# Side-chain swaps in a nanobody modelled against a ParE-like toxin

A glutamate on a helix of the target, a bacterial type II toxin-antitoxin system ParE-like toxin domain-containing protein, lay at the centre of the modelled binding site. A loop of the starting design, a 125-residue nanobody, cradled it with hydrogen bonds.

Target sequence: MKIFQMMRFKNYAKKLPRHFQQVVLDAVEDIMANPDAGELKKGDLAGFRVHKFTMGRQLILMAYKVENDSLVLYQAGPHENFYKNLKRYLKEIGG

Starting nanobody: EVQLVESGGGLVEAGGSLRLSCVASGLTVSKYLMAWFRQVPGQEREFVSHISAIFGSTYYADSVKGRFTISRDNAKNAMYLQMNELKPDDTAVYYCAARRLGSSGGLEPESYAFWGQGTQVTVSS

Here is the predicted structure of the unmutated complex.
Amino acid sequence: MKIFQMMRFKNYAKKLPRHFQQVVLDAVEDIMANPDAGELKKGDLAGFRVHKFTMGRQLILMAYKVENDSLVLYQAGPHENFYKNLKRYLKEIGG
Amino acid sequence: EVQLVESGGGLVEAGGSLRLSCVASGLTVSKYLMAWFRQVPGQEREFVSHISAIFGSTYYADSVKGRFTISRDNAKNAMYLQMNELKPDDTAVYYCAARRLGSSGGLEPESYAFWGQGTQVTVSS
Repeated sequence: MKIFQMMRFKNYAKKLPRHFQQVVLDAVEDIMANPDAGELKKGDLAGFRVHKFTMGRQLILMAYKVENDSLVLYQAGPHENFYKNLKRYLKEIGG
Repeated sequence: EVQLVESGGGLVEAGGSLRLSCVASGLTVSKYLMAWFRQVPGQEREFVSHISAIFGSTYYADSVKGRFTISRDNAKNAMYLQMNELKPDDTAVYYCAARRLGSSGGLEPESYAFWGQGTQVTVSS
């Protein structure tokens, strides 16, 4: 198995309407096909990549890591406060 | 050169069924997000259904859900649309389309790189 969902990502995805859940699934497949497509982050978020995609008329960011041939999905959401929320989440889970 | 060739369109009475085929050359259908769109003259292309590359996940517009079934046959490098319980509102030109993986985009036609020529479906009342 090559995909893991952190709890924050999983909760975000399950709250979406079904057609948007499919958009998120399509975005995951895009990352699996090209894991280097996401922008590599530095500093406090070193090791994370962020992929952007459109959902409806909104730009959505998805933060992930590639670890030991596995894709780990951390967070998805709009750009506003995205990185602030991600940094807070990483502190909460001990990271 | 990539080519997508649709077939299977025609005239059918309401309540009837049709099966559309899309045969690809120059690309491998299992490596693309494959979709069906339709267009009525004077209107924008409307999303009908897609099948994802890696997971094979299918998704349908609400207007066709439960009546249409998308599938693919990797050995034949083809995608299909089984259309059951057809209605006059389903009358349109149906297009096969392919979107590259690893890019970003929604369900909009602008996300798709390759298109077929279209096949006419006409549903009489």

All structures and binding changes were computed predictions, and none was measured. Residues are numbered sequentially along each chain, without an antibody numbering scheme.

That glutamate, target Glu29, bonded to Ser52 and the backbone of Ala53, Ile54 and Phe55 in the binder's CDR2 loop. CDR1 met target Asp26, while CDR3 reached target Val23, Asp30 and Ala33. Every swap was made in the binder, and each mutant was compared with the parent sequence, meaning the best design up to that point.

## 1. Ala53Ser

Ala53 in CDR2 bonded to target Glu29 through its backbone. When Ala53Ser was put into the binder, predicted affinity fell. The mutant could not be placed reliably on the target, so its contacts offered no explanation, and the swap was dropped.

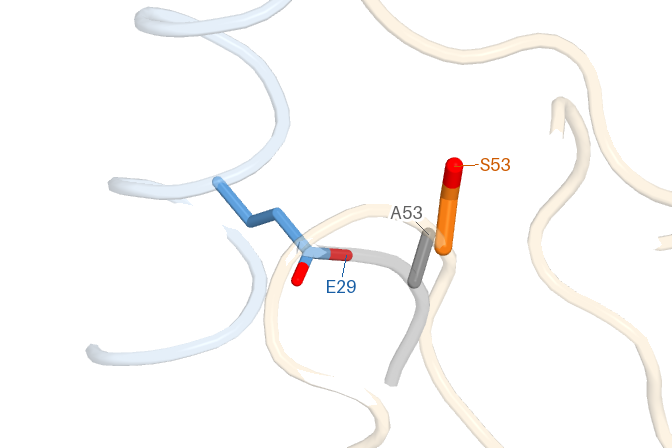
Ala53Ser is shown beside target Glu29, with the old side chain in gray, the new one in orange and the target in blue. Each close-up shows one of several predicted models, with close polar atoms joined by dashes; the text counts only contacts that most of the models share.

## 2. Leu101Arg, Glu108Asp and Pro109Glu

In CDR3, Leu101 rested against target Ala33, whereas Glu108 and Pro109 had no lasting contact with the target. Computationally, the binder carrying Leu101Arg, Glu108Asp and Pro109Glu bound much less favorably than the parent sequence. No dependable pose emerged, and this mutant alone could not assign the loss to any one swap.

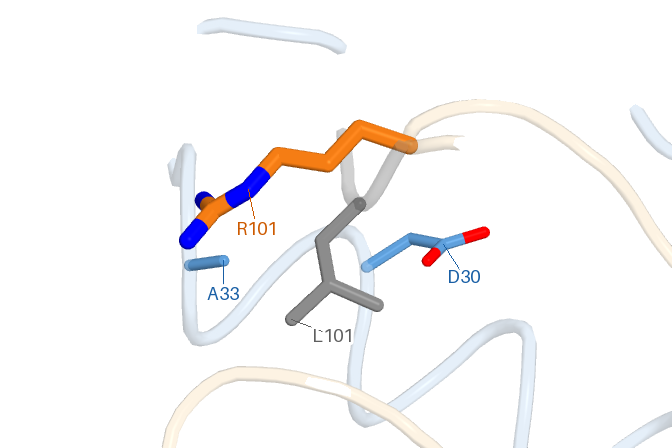
Leu101Arg is shown with target Asp30 and Ala33.

## 3. Leu101Arg

Leu101Arg was next made alone, replacing the leucine that lay against target Ala33. This mutant was predicted to bind far worse, again with an uncertain pose. The swap was therefore sufficient for a large loss, perhaps because a long, charged side chain suited the small nonpolar contact poorly, even with target Asp30 nearby.

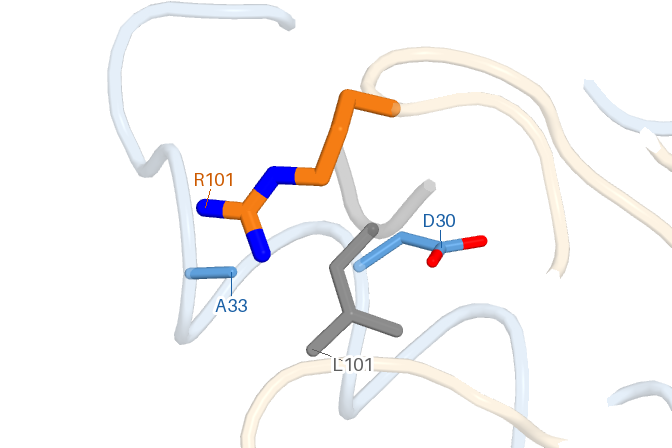
The Leu101Arg mutant is laid onto the earlier design's pose beside target Asp30 and Ala33.

## 4. Ala53Ser and Leu101Arg

This mutant combined Ala53Ser, at a backbone contact with target Glu29, and Leu101Arg, at the contact with target Ala33. With both applied, binding was expected to go down. The drop was milder than for Leu101Arg alone, but there was no trustworthy pose to show why. Neither swap was kept.

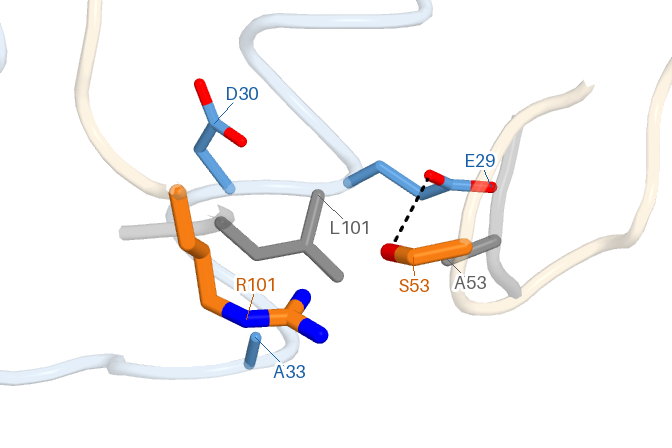
Ala53Ser and Leu101Arg are shown with target Glu29, Asp30 and Ala33.

## 5. Ala53Gly

Ala53Gly removed the methyl group from a residue whose backbone bonded to target Glu29. When it was introduced, predicted affinity fell sharply and the binder found no well-defined position. Since serine had also fared poorly, alanine may have held the loop in shape better than either a more flexible or a more polar residue. The starting design remained the parent sequence.

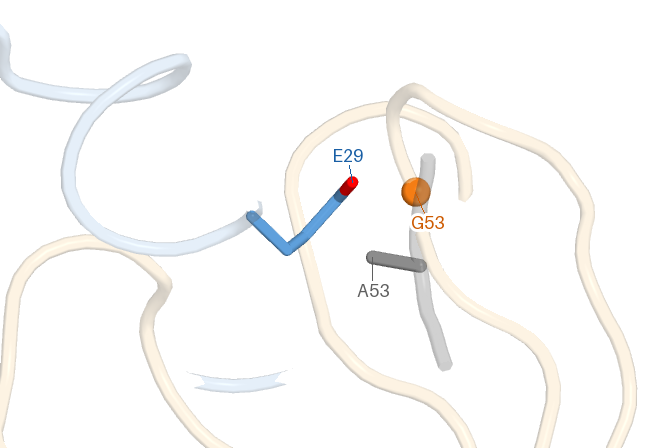
Ala53Gly is shown beside target Glu29.

## 6. Leu33Ser and Gly56Ala

Leu33 in CDR1 lay against target Asp26, and Gly56 in CDR2 only grazed target Glu29. Computationally, the binder carrying Leu33Ser and Gly56Ala bound far more favorably, and it became the parent sequence.

Ser33 hydrogen-bonded to target Asp26, while Ala56 stayed at the fringe of Glu29. Binder His50 and the Ser57 backbone gained bonds to target Gln22, and binder Arg99 settled against Asp26. A hydrogen-bond donor plausibly suited the carboxylate better than leucine had, although alanine might also have stiffened CDR2, and the swaps were not tested separately.

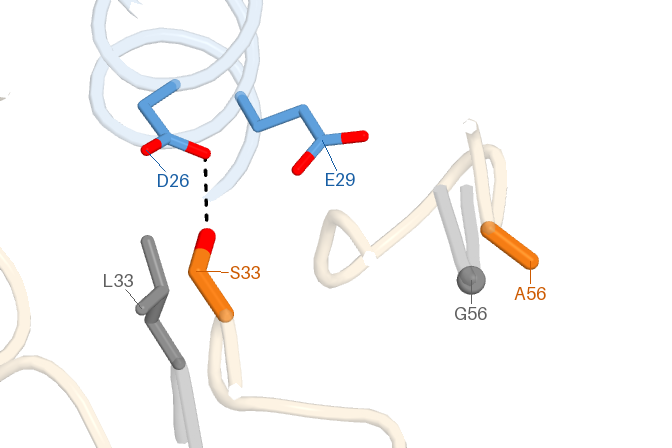
Leu33Ser and Gly56Ala are shown with target Asp26 and Glu29.

## 7. Tyr59Arg

Tyr59 in CDR2 lay across target Arg18, His19 and Gln22. The Tyr59Arg mutant was predicted to bind far worse and was set aside.

Arg59 retained only the Gln22 contact, and the binder shifted. Its Ile54 and Ser104 found new contacts, but Ser33 lost its bond to target Asp26, and His50 lost those to Gln22 and Asp26. Repulsion from target Arg18 may have driven the displacement.

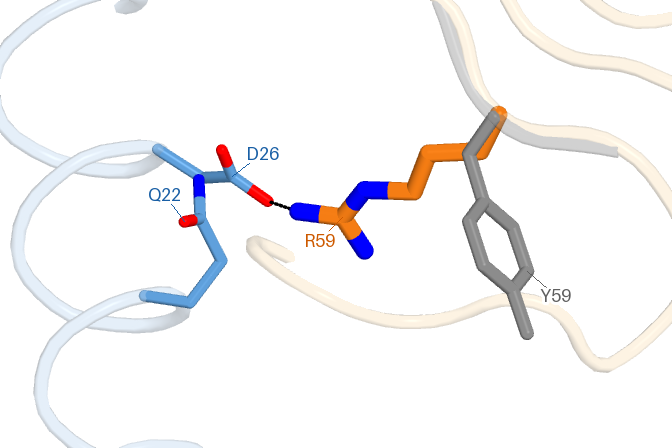
Tyr59Arg is shown near target Gln22 and Asp26, with the old binder laid onto the new pose.

## 8. His50Asn, Ser52His and Ala56Gly

In CDR2, His50 bonded to target Gln22 and Asp26, Ser52 touched target Leu25 and bonded to Glu29, and Ala56 brushed Glu29. With His50Asn, Ser52His and Ala56Gly applied, binding was expected to go down steeply.

Asn50 bonded only to target Gln22, while His52 leaned on Gln22 and Leu25 and bonded to Asp26. Binder Ser33 switched from Asp26 to Glu29, and the backbone of Ala53 and Ile54 let go of Glu29. Disruption of the glutamate's cradle was a likely cause, though no single swap could be blamed. None was retained.

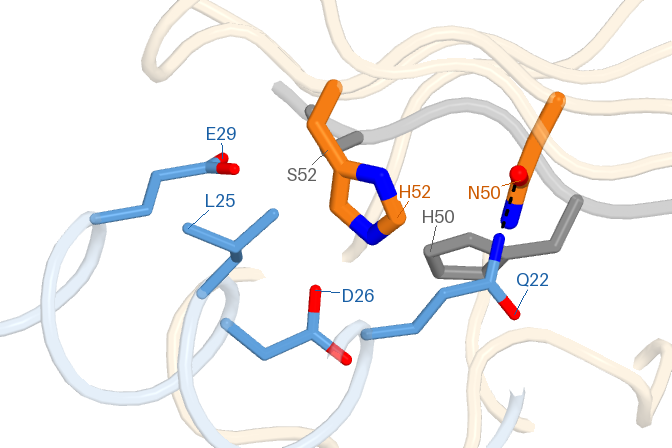
Ser52His and His50Asn are shown with target Gln22, Leu25, Asp26 and Glu29.

## 9. Ser104Leu

Ser104 in CDR3 hydrogen-bonded to Thr54 on a target strand. When Ser104Leu was put into the binder, predicted affinity fell, so serine stayed. Leu104 bonded to target Thr54 through its backbone instead, which apparently did not compensate for the missing hydroxyl.

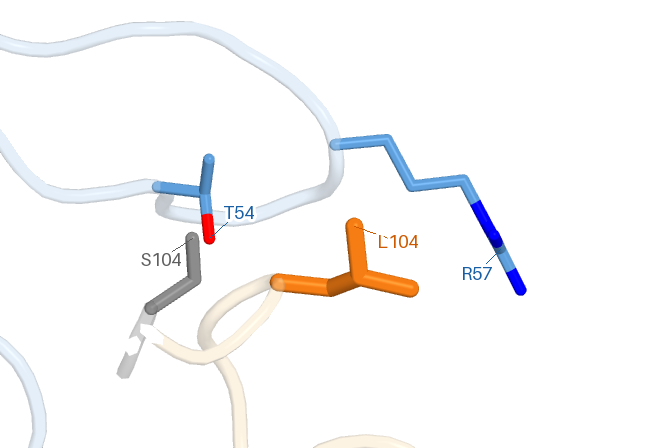
Ser104Leu is shown near target Thr54 and Arg57, with the old binder laid onto the new pose.

## 10. Ser52Phe

Ser52Phe replaced the serine that touched target Leu25 and bonded to Glu29. Computationally, this binder bound much less favorably than the parent sequence, and its placement was unresolved. Phenylalanine could not supply the hydroxyl's bond and, like histidine earlier, was probably too bulky for the space.

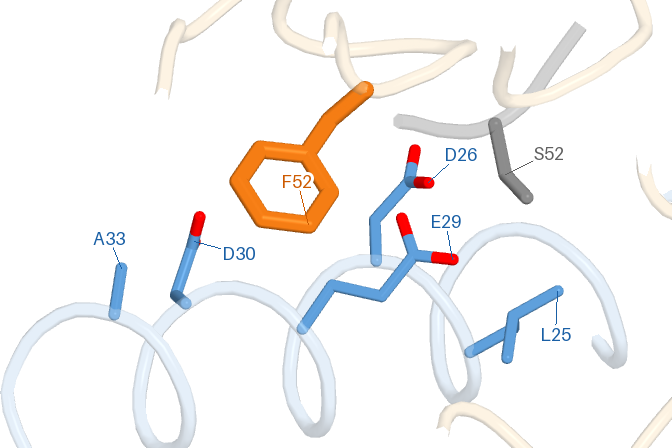
Ser52Phe is shown with target Leu25, Asp26, Glu29, Asp30 and Ala33.

## 11. Gly102Pro

Gly102 in CDR3 made only glancing contact with target Asp30. The Gly102Pro mutant was predicted to bind better and became the parent sequence.

Proline itself touched Asp30 just as lightly, but binder Ser103 now bonded to it through both backbone and side chain, and Ser104 gained a bond to the backbone of target Thr54. Binder His50 lost its bond to target Gln22, and Arg99 lost its Asp26 contact and Asp30 salt bridge. By restricting the backbone, proline may have positioned the neighbouring serines well enough to outweigh these losses.

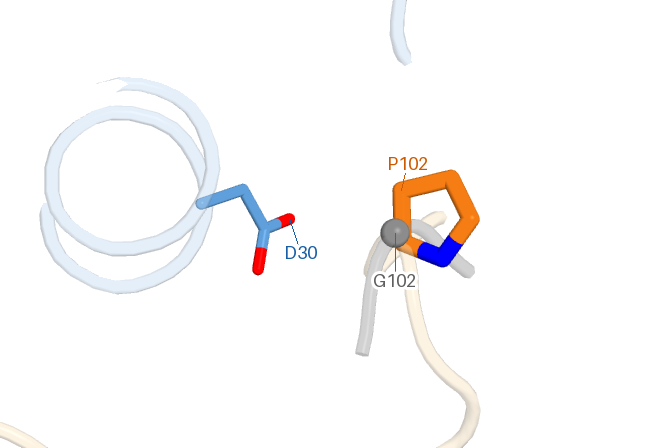
Gly102Pro is shown beside target Asp30.

## 12. Ser103Tyr

Binder Ser103 held target Asp30 through its backbone and hydroxyl. With Ser103Tyr applied, binding was expected to drop sharply, and the swap was discarded.

Tyr103 merely skimmed target Asp30 and His51, and binder Ser104 lost its bonds to target Thr54. Tyrosine's hydroxyl presumably sat too far from the backbone to stand in for serine's, and its ring may have displaced the loop.

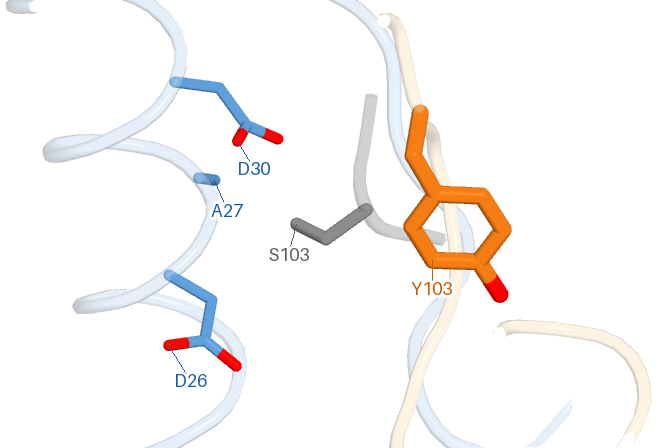
Ser103Tyr is shown with target Asp26, Ala27 and Asp30.

## 13. Ser52Ile and Ser57Gly

In CDR2, Ser52 bonded to target Glu29, and Ser57 bonded to target Gln22 through backbone and side chain. When Ser52Ile and Ser57Gly were introduced, predicted affinity fell far below that of the parent sequence, and no credible pose remained. Each swap removed a bonding hydroxyl. The result fitted a need for a small polar residue at position 52, but Ser57Gly could also have contributed.

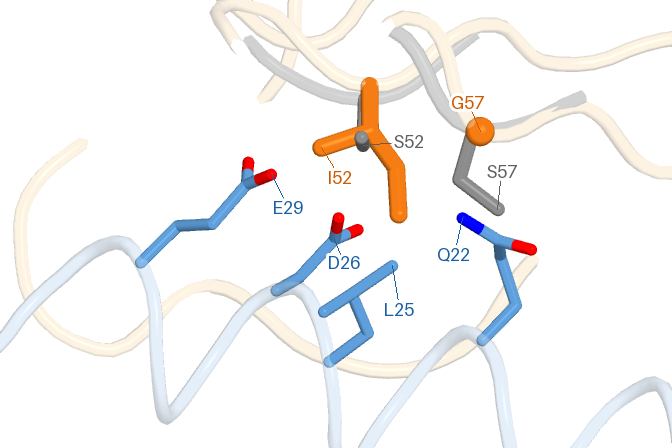
The Ser52Ile and Ser57Gly mutant is laid onto the earlier design's pose beside target Gln22, Leu25, Asp26 and Glu29.

## 14. Ser33Arg, Tyr59Leu and Leu107Phe

Binder Ser33 bonded to target Asp26, Tyr59 covered target Arg18, His19 and Gln22, and Leu107 in CDR3 touched target His19. Computationally, the binder carrying Ser33Arg, Tyr59Leu and Leu107Phe bound more favorably, and all three swaps were carried forward.

Arg33 formed salt bridges with target Asp26, Glu29 and Asp30 and bonded to the Asp26 backbone. Leu59 kept the tyrosine's partners, and Phe107 lay against target Gln22 and Val23. Among other changes, binder His50 regained its bond to Gln22, Ser103 lost its side-chain bond to Asp30, and binder Lys65 no longer sat near the like-charged target Arg18. Wider reach across the acidic patch, altered packing and reduced repulsion could each have helped, but the swaps' effects were not separated.

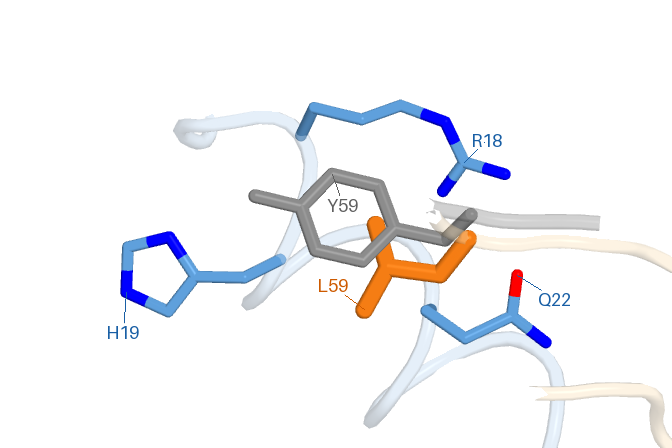
Tyr59Leu is shown with target Arg18, His19 and Gln22.

## 15. Arg33His

Arg33His replaced the CDR1 arginine that bridged target Asp26, Glu29 and Asp30. The mutant was predicted to bind better and became the parent sequence.

His33 kept the bond to the target's Asp26 backbone, nestled against Asp26 and Glu29, and hydrogen-bonded to Asp30. Binder Ser103 recovered its side-chain bond to Asp30, and Phe55 traded target Val28 for Leu25, while Ile54 and Leu101 lost some packing. Salt bridges from this position thus appeared dispensable, and the compact polar ring may have left Ser103 better access to Asp30.

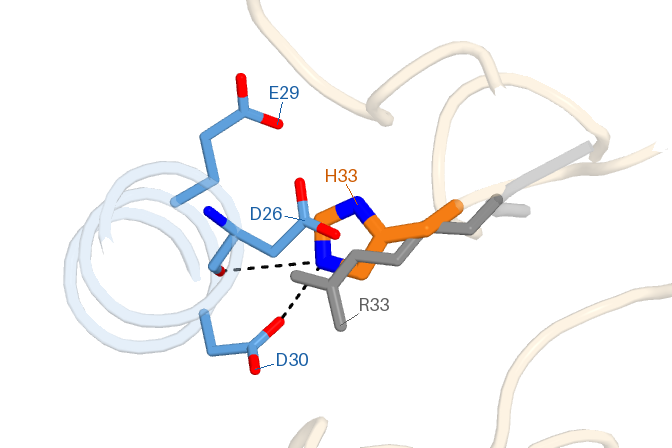
Arg33His is shown with target Asp26, Glu29 and Asp30.

## 16. His50Arg

His50 in CDR2 rested on target Gln22 and bonded to both Gln22 and Asp26. With His50Arg applied, binding was expected to go down greatly, so histidine was retained.

Arg50 formed a salt bridge with Asp26 but left Gln22, and the binder moved. Its Ile54, Phe55 and Ser103 gained packing, while His33 lost its contacts with target Asp26 and Glu29. The longer side chain probably reached the acid at the expense of the surrounding fit.

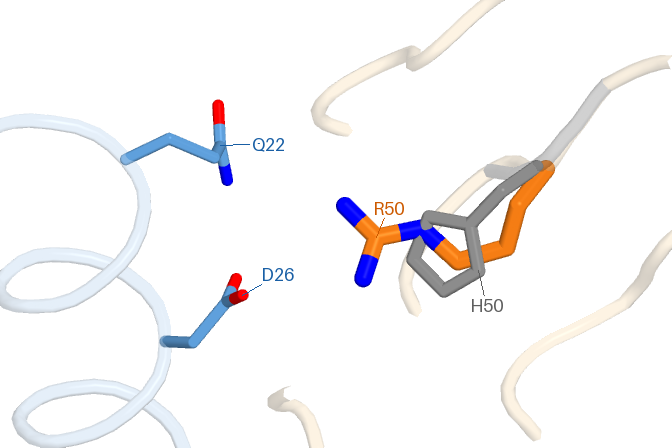
His50Arg is shown near target Gln22 and Asp26, with the old binder laid onto the new pose.

## The resulting design and the target's preferences

Mutant 15 was the best design overall, differing from the start by Leu33His, Gly56Ala, Tyr59Leu, Gly102Pro and Leu107Phe. It was predicted to bind far better than the starting nanobody, with a confidently modelled interface.

Final sequence: EVQLVESGGGLVEAGGSLRLSCVASGLTVSKYHMAWFRQVPGQEREFVSHISAIFASTLYADSVKGRFTISRDNAKNAMYLQMNELKPDDTAVYYCAARRLPSSGGFEPESYAFWGQGTQVTVSS

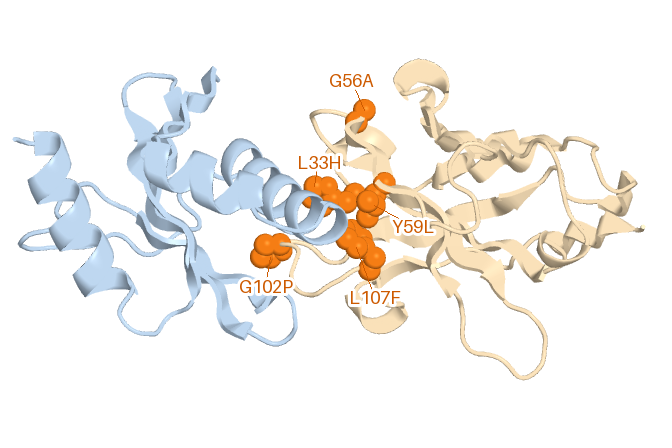
The whole final complex is shown with the target in pale blue, the binder in pale orange and the side chains that differ from the start as orange spheres.

The predictions favored closely fitted hydrogen-bond donors around target Asp26, Glu29 and Asp30. In the binder, these were histidines at 33 and 50, a small Ser52 followed by Ala53 in the loop cradling Glu29, and Ser103 following a rigid Pro102. Binder Arg99 paired with Asp26, while Ser57 and Ser104 extended the polar network to target Gln22 and Thr54.

Nonpolar packing flanked this core. Binder Ile54 and Phe55 covered target Met32, with Phe55 also reaching Ile3 and Leu25, although neither was varied. Binder Leu59 and Phe107, introduced only in combination, lay along the target helix from Arg18 to Val23.

The predictions disfavored bulky replacements for binder serines 52, 103 and 104, serine or glycine at 53, and arginine at 50, 59 or 101. Acidic as the site was, they favored side chains that preserved its hydrogen-bond network over added positive charge alone.